Nanobody substitutions against a Spirosoma foliorum nuclease family protein

The starting design was a 117-residue nanobody that rested two loops, CDR2 and CDR3, on the strands and a helix of its target, a bifunctional nuclease family protein from Spirosoma foliorum, or possibly one domain of it. All structures and effects described here came from computer prediction, and none was measured.

Target sequence: MVMGYFEAQAIAIEMNALKATRPLTFDLLQTLLLAGNFSVKEIVIDAIINQLFYATVVLQTMDGELELDTIPSDAFVIALKNKAPMYIYRSVLKAYQDLELNKS

Starting nanobody: DVQLVESGGGVVQPGGSLRLSCVASGYDGGIASAGWYRQAPGKEREKVAHINSRGFTNYADSAKGRFTISRDESKNTVYLQMNSLRPEDTAAYYCRARMRGLVRLYWGQGTLVTVSS

The predicted pose of the binder on its target:
Amino acid sequence: MVMGYFEAQAIAIEMNALKATRPLTFDLLQTLLLAGNFSVKEIVIDAIINQLFYATVVLQTMDGELELDTIPSDAFVIALKNKAPMYIYRSVLKAYQDLELNKS
Amino acid sequence: DVQLVESGGGVVQPGGSLRLSCVASGYDGGIASAGWYRQAPGKEREKVAHINSRGFTNYADSAKGRFTISRDESKNTVYLQMNSLRPEDTAAYYCRARMRGLVRLYWGQGTLVTVSS
């Protein structure tokens, strides 16, 4: 799994690694979720392409559910901040296992 | 407005097969992700199969090995191929989908599948 620099910093702050650093992007995202009355139903690791994992965030609204494509590092921060369950597709696990077998 | 219309339901004997179709209309961007859900009388609606925007699939344990979800982007259609049908598969089947460029999940009206001898 490859994680971007800003995503790694956001995860470290959320895990209480450094009080002096605050990832304003994810704080703004939480504010927008609250302002829209969206709740985070779940996140799902649901694809692997060229050895990179991808994720989906499912939001619940008053009018139904929304589905947002994203990457795992962002999805993990969203799940932690919202205490949402995290899942992975069995087909993604199988595809990862097949890639590991072909690396030899 | 986006509309999802299911078809292909009917009455079959145990062991039979059906292919359900879900056609999206009212939007030119195509289906990004889709799933099939079912609801038997007196039971909660349950997810049966899902295909995401990147082509990965996921199945309920009750459907694994017997049902196959697929997508034909040229026809803006999602299919559920149901093989080795059992009386327990009797239910109303609903399509649920998200369109490319949108985020909302839409429901279809449902199609009835009855498996009886």

Residues are numbered sequentially along each chain, without an antibody numbering scheme. CDR2 lay across target residues Asp46 to Ile49 and reached the helix carrying Ser91 and Val92. CDR3 paired backbone to backbone with the acidic target strand at Glu65 and Glu67. Each variant was built on and compared with the reference, the best design up to that point. Substitutions always refer to the nanobody.

Ser33Thr+Arg96Asp changed a CDR1 serine that hydrogen-bonded to target Glu67 and a CDR3 arginine that formed a salt bridge with target Glu65. Predicted affinity decreased sharply, and no reliable complex emerged. An aspartate facing Glu65 may have been repelled, although the threonine could also have contributed.

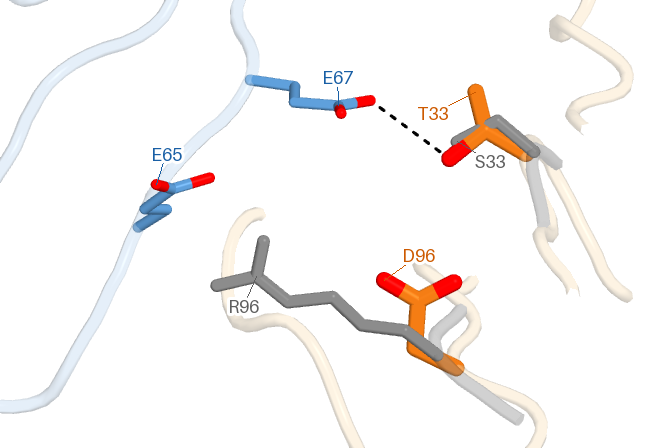
Ser33Thr+Arg96Asp beside target Glu65 and Glu67, with old side chains in gray, new ones in orange and target residues in blue. In every panel, a dashed line is a polar contact in that particular model; the text follows the consensus of the predictions, so the two can differ.

Val103Ala+Leu105Val altered the two residues paired with the target strand, whose side chains lay against target Leu66 and Leu68, and Glu65 and Glu67, respectively. The variant scored below the reference. Both backbone bonds survived and nanobody Arg96 gained a salt bridge to Glu67, but Ala103 no longer reached Leu68, so reduced hydrophobic packing was a plausible cost.

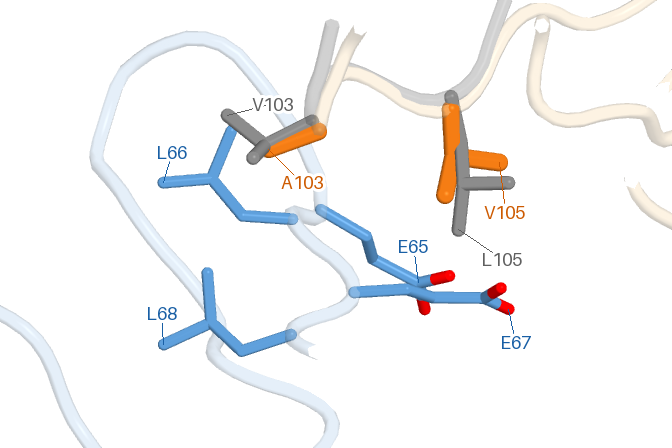
Val103Ala+Leu105Val with target Glu65, Leu66, Glu67 and Leu68.

Ser33Lys+Leu105Arg put positive charges in place of the serine bonded to target Glu67 and the leucine lying over Glu65 and Glu67. It was predicted to bind worse. Lys33 formed salt bridges with target Asp46, Glu67 and Asp69, and Arg105 with both glutamates. However, Arg105 sat near target Lys41, and the nanobody lost its His50 bond to Tyr89 and its Val103 contact with Leu68. These costs apparently outweighed the added charge pairs.

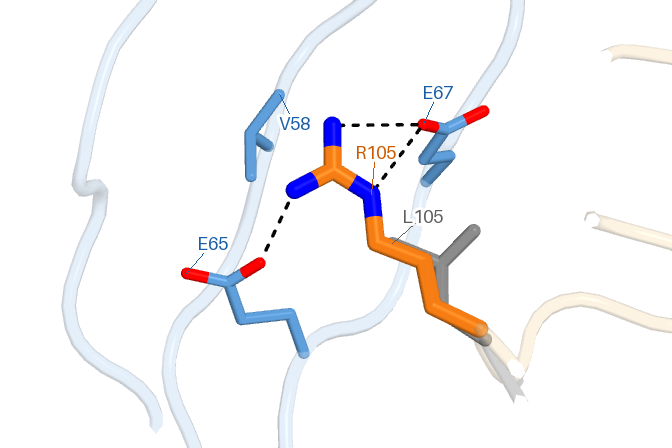
Leu105Arg with target Val58, Glu65 and Glu67.

In Arg54Tyr+Arg104Pro, the first arginine had rested on target Ala47, Ile49 and Tyr54, and the second had hydrogen-bonded to the backbone of target Asp63. The pair scored far below the reference, with no dependable pose. Proline could have distorted the pairing segment of CDR3, or the rigid tyrosine could have fitted poorly.

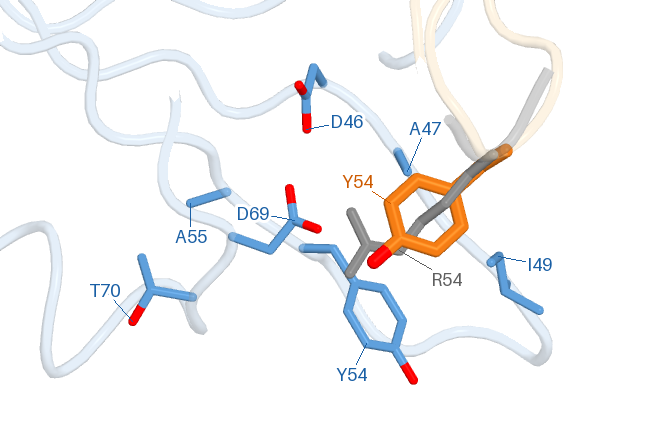
Arg54Tyr among target residues including Ala47, Ile49 and Tyr54.

Arg54Ser+Leu105Met replaced the same CDR2 arginine and the leucine covering target Glu65 and Glu67. A large decrease in predicted affinity followed, and the nanobody could not be placed with confidence. Serine was probably too short to cover target Ile49 and Tyr54, though the methionine's share was unknown.

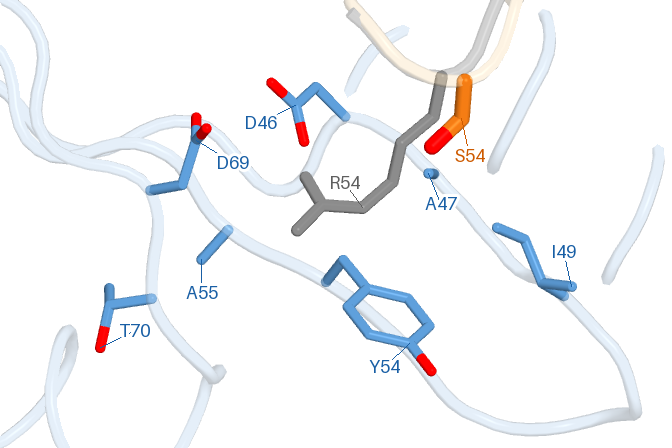
Arg54Ser near target Ala47, Ile49 and Tyr54.

Ser33Asn+Phe56Lys exchanged the serine at target Glu67 and a phenylalanine nestled against target Asp46, Ala47, Ile48 and Val92. This variant was predicted to bind much worse and had no trustworthy pose. Trading a ring for a charged chain in a largely nonpolar site was a likely cause.

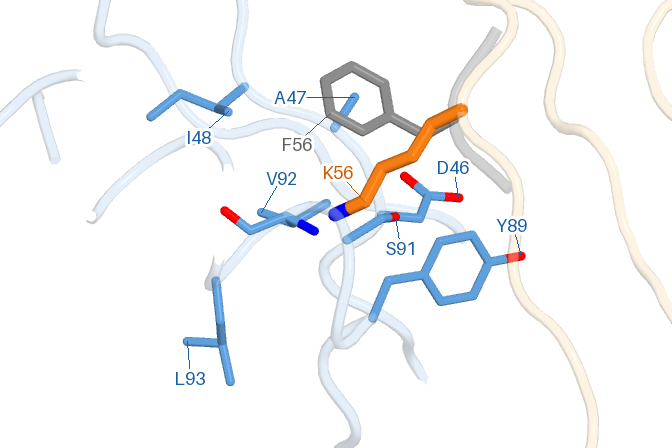
Phe56Lys laid onto the earlier design's pose, near target Ala47, Ile48 and Val92.

Ser53Tyr+Phe56Leu changed a serine that only grazed target Asp69, together with that phenylalanine. Predicted affinity decreased. Tyr53 packed against Asp69, but Leu56 retained only Ala47, and the backbone bond from nanobody Thr57 to target Ser91 disappeared. Leucine seemed too small to span the gap between strand and helix.

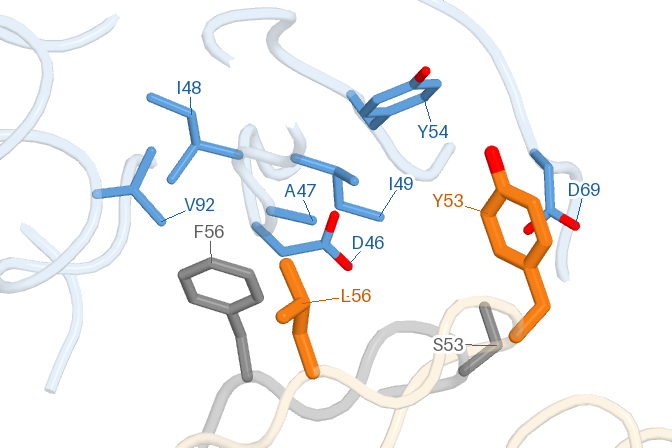
Ser53Tyr+Phe56Leu with target residues including Ala47, Ile48, Asp69 and Val92.

Arg98Asn+Leu105Ile replaced the arginine that formed salt bridges with target Glu67 and Asp69, and the leucine beside Glu65. The score fell far below the reference, leaving no credible complex. A short, neutral asparagine could not supply those salt bridges, which may explain much of the loss.

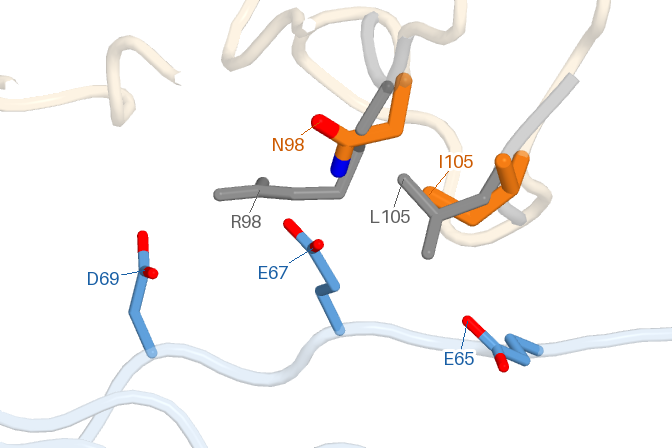
Arg98Asn+Leu105Ile with target Glu65, Glu67 and Asp69.

Asn52His+Arg98Gln altered the asparagine bonded to the backbone of target Asp46, along with the same bridging arginine. It was predicted to bind far worse, and its placement was uncertain. Neutralizing position 98 was again a reasonable suspect, though histidine might also have crowded Asp46.

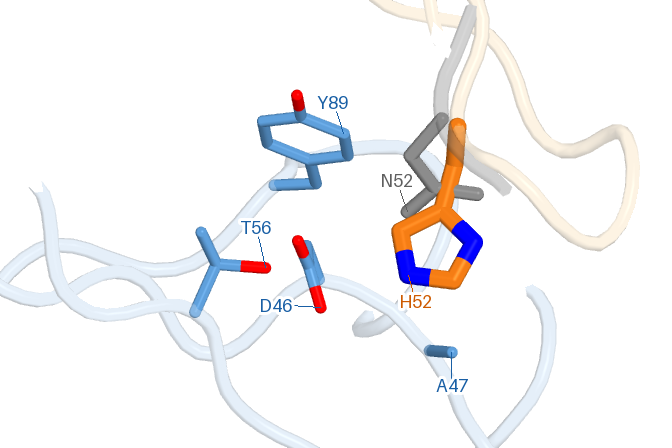
Asn52His laid onto the earlier design's pose, near target Asp46, Ala47 and Tyr89.

Phe56Tyr+Arg96His changed the ring between target Ile48 and Val92 and the arginine paired with target Glu65. Predicted affinity increased, and the variant became the reference. Tyr56 hydrogen-bonded to the Ile48 backbone and packed against Ala47, Ile48, Ser91 and Val92, while His96 touched Glu65 without a salt bridge. The new hydrogen bond probably helped, and the salt bridge was dispensable in this combination.

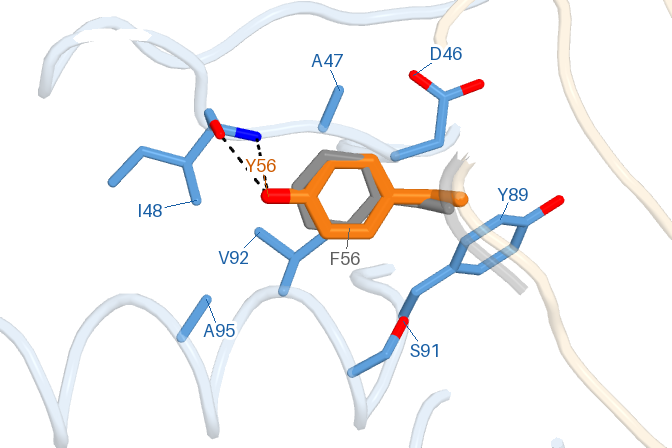
Phe56Tyr with target residues including Ala47, Ile48, Ser91 and Val92.

Tyr59Leu+Arg104Glu replaced a tyrosine with no lasting target contact and the arginine that bonded to the backbone of target Asp63 and now leaned on Leu66. This pair scored below the reference. Leu59 stayed clear of the target, while Glu104 kept the Leu66 contact but lost the hydrogen bond. Its negative charge probably suited this acidic stretch poorly.

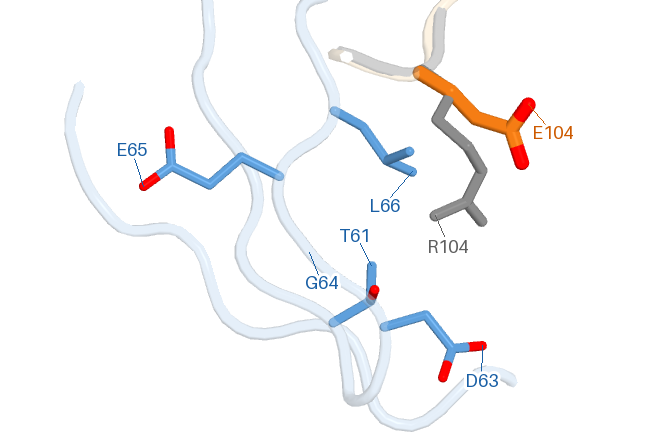
Arg104Glu with target residues including Asp63, Glu65 and Leu66.

Asn52Gln+Tyr56Trp enlarged the asparagine bonded to target Asp46 and the tyrosine bonded to the Ile48 backbone. The variant was predicted to bind better and was carried forward as the reference. Gln52 kept a bond to Asp46 and packed against it and Ala47. Trp56 gave up the Ile48 bond for one to Ser91 and extended its packing to Asp46 and Ala95. Nanobody Lys47 and Asn58 gained bonds to target Tyr89 and Ser91, respectively, while Arg54 left Ala47. Fuller coverage of strand and helix likely helped, though neither substitution was tested alone.

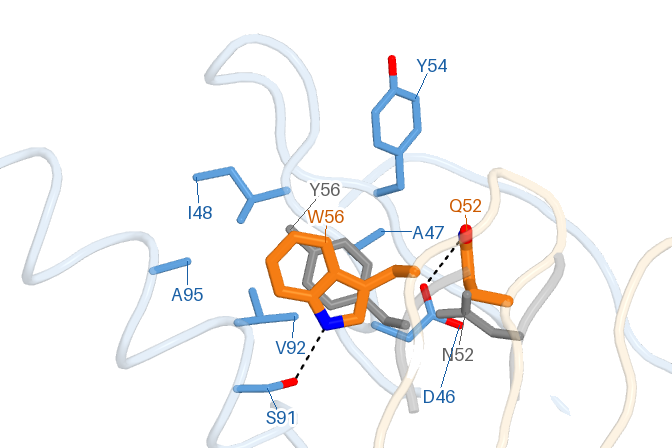
Asn52Gln+Tyr56Trp with target residues including Asp46, Ile48, Ser91 and Ala95.

Gln52Tyr+Arg98His exchanged the glutamine at target Asp46 and the arginine bridging Glu67 and Asp69. Predicted affinity dropped steeply. The nanobody adopted a different pose, with Tyr52 against target Val58 and bonded to Glu65, and His98 just brushing Leu66. Added bulk at 52 and lost charge at 98 could each have unsettled the earlier arrangement.

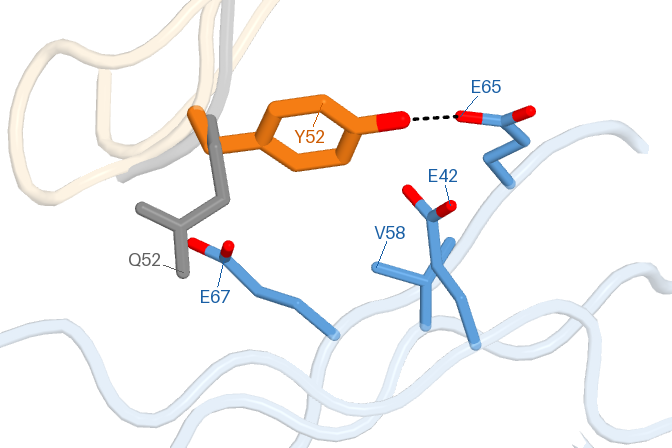
Gln52Tyr with the old binder laid onto the new pose, near target Glu42, Val58, Glu65 and Glu67.

Arg54Thr+Leu105Phe replaced the arginine on target Ile49 and Tyr54 and the leucine over Glu65 and Glu67. It scored far below the reference and yielded no convincing pose, so the shorter chain at 54 and the bulkier one at 105 both remained possible causes.

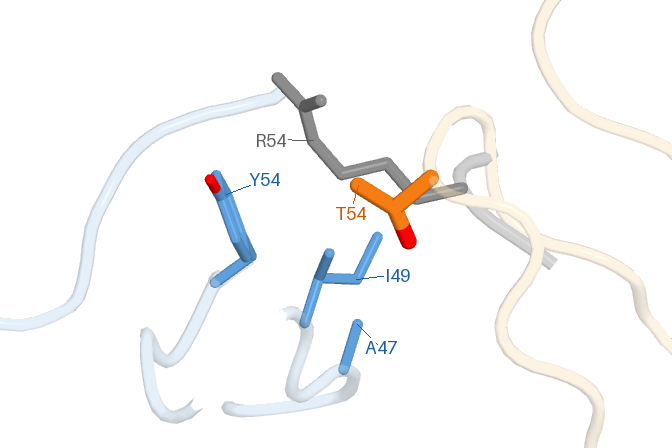
Arg54Thr with target Ala47, Ile49 and Tyr54.

Arg54Thr+Leu105Met revisited those two positions and their target partners, with methionine at 105. Much weaker binding was predicted here too. Both new residues retained the old contacts, and only the packing of nanobody Trp56 on target Asp46 was lost, so the contacts did not explain a decrease this large.

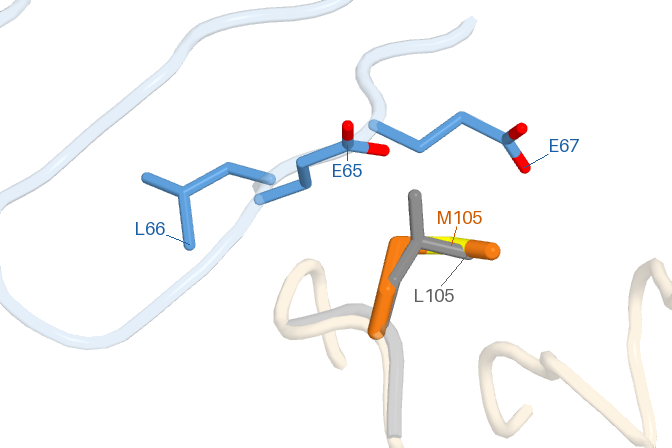
Leu105Met with target Glu65, Leu66 and Glu67.

Arg54Lys+Arg98Lys kept the charges of the arginines facing target Ile49 and Tyr54, and Glu67 and Asp69, respectively. The variant scored below the reference. Lys54 held the same packing, and Lys98 kept both salt bridges and added a bond to the Glu67 backbone. The contacts offered no clear reason, though arginine's broad, flat tip may fit one or both sites better.

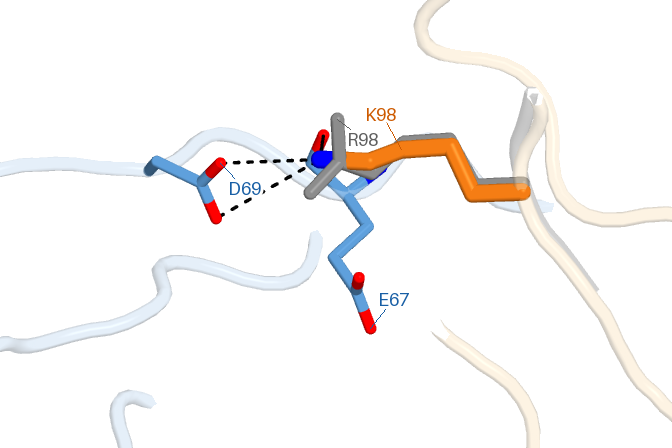
Arg98Lys with target Glu67 and Asp69.

Gln52Thr+His96Arg changed the glutamine bonded to target Asp46 and a histidine now only skimming Glu65. Predicted affinity decreased greatly. Thr52 touched Asp46 and Tyr89 without a hydrogen bond, and Arg96 regained the Glu65 salt bridge but lay near target Lys41. Nanobody Lys47 lost its bond to Tyr89 and, with Asn58, met target Met1, while Trp56 left Asp46. A loosened CDR2 seemed the likelier cause, since the starting design had accommodated Arg96.

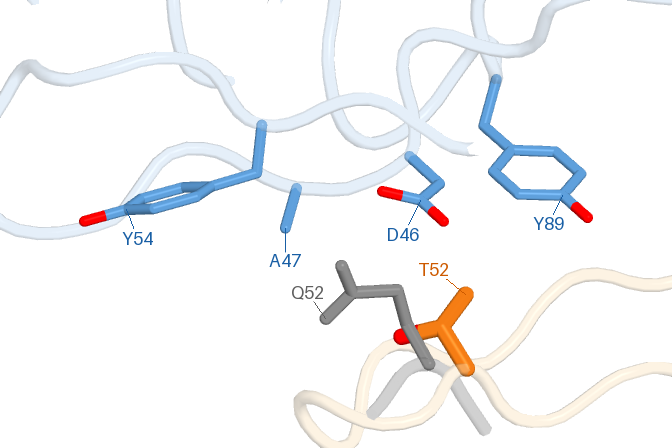
Gln52Thr with target Asp46, Ala47, Tyr54 and Tyr89.

Arg54Ile+Thr57Asn replaced the arginine on target Ile49 and Tyr54 and a threonine by then in marginal contact with Ser91. It was predicted to bind far worse, with no reliable placement. A nonpolar side chain at 54 may not have been enough without arginine's length or charge, although Asn57 could also have disturbed the loop.

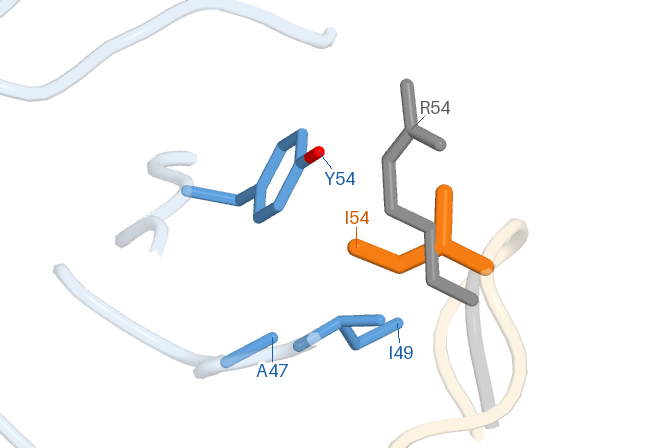
Arg54Ile with target Ala47, Ile49 and Tyr54.

Arg54Tyr+Arg104Pro was then repeated on the current reference, removing the arginines at target Ile49 and Tyr54, and at Asp63 and Leu66. Again it scored far lower and gave no dependable pose. The substitutions gained in the meantime evidently could not offset this pair.

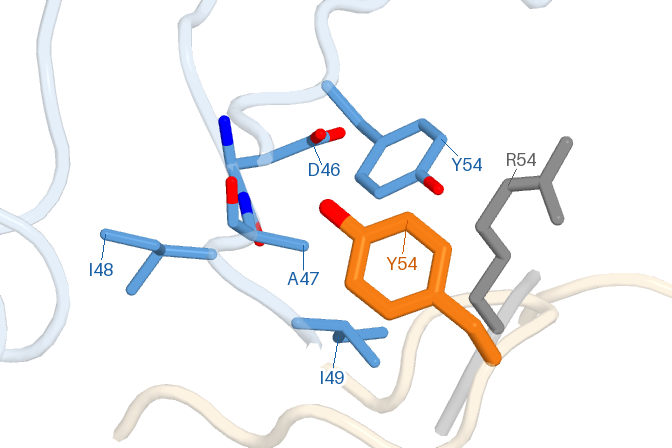
Arg54Tyr laid onto the earlier design's pose, near target Ala47, Ile49 and Tyr54.

The best design was the reference established by Asn52Gln+Tyr56Trp, which differed from the start by Asn52Gln+Phe56Trp+Arg96His. It was predicted to bind far better than the starting design, with moderate confidence in the modelled interface.

Best design: DVQLVESGGGVVQPGGSLRLSCVASGYDGGIASAGWYRQAPGKEREKVAHIQSRGWTNYADSAKGRFTISRDESKNTVYLQMNSLRPEDTAAYYCHARMRGLVRLYWGQGTLVTVSS

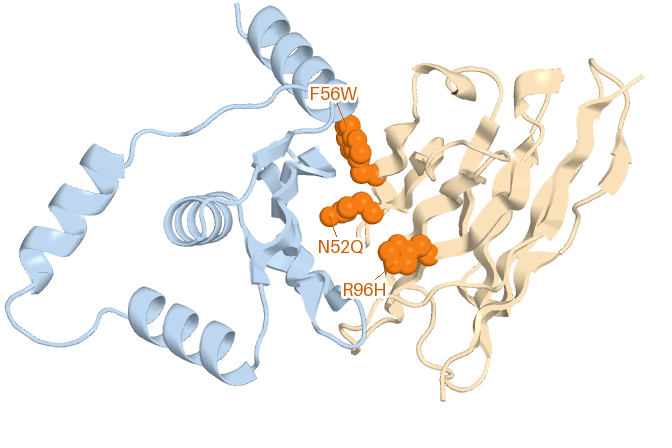
The whole final complex, with the target in pale blue, the nanobody in pale orange and the side chains that differ from the start as orange spheres.

The predictions favored a nanobody that held two neighboring parts of this target. In CDR2, they favored a large aromatic residue at 56, with tryptophan spanning target Ile48, Val92 and Ala95, an amide at 52 bonded to target Asp46, and arginine at 54 over target Ile49 and Tyr54. Nanobody Lys47, His50 and Asn58 added hydrogen bonds to target Tyr89 and Ser91, and Asp61 paired with target Arg90. In CDR3, they favored Arg98 at target Glu67 and Asp69, Arg104 at the Asp63 backbone, and Val103 and Leu105 paired with the target strand, the valine covering Leu66 and Leu68. Histidine sufficed at 96.

The predictions disfavored small or charged residues at 56, neutral ones at 98, acids or proline along the CDR3 contact, and extra positive charges at 33 and 105. Every variant that replaced Arg54 or Leu105 also scored lower. Because all substitutions came in pairs, these preferences for single positions remained inferences.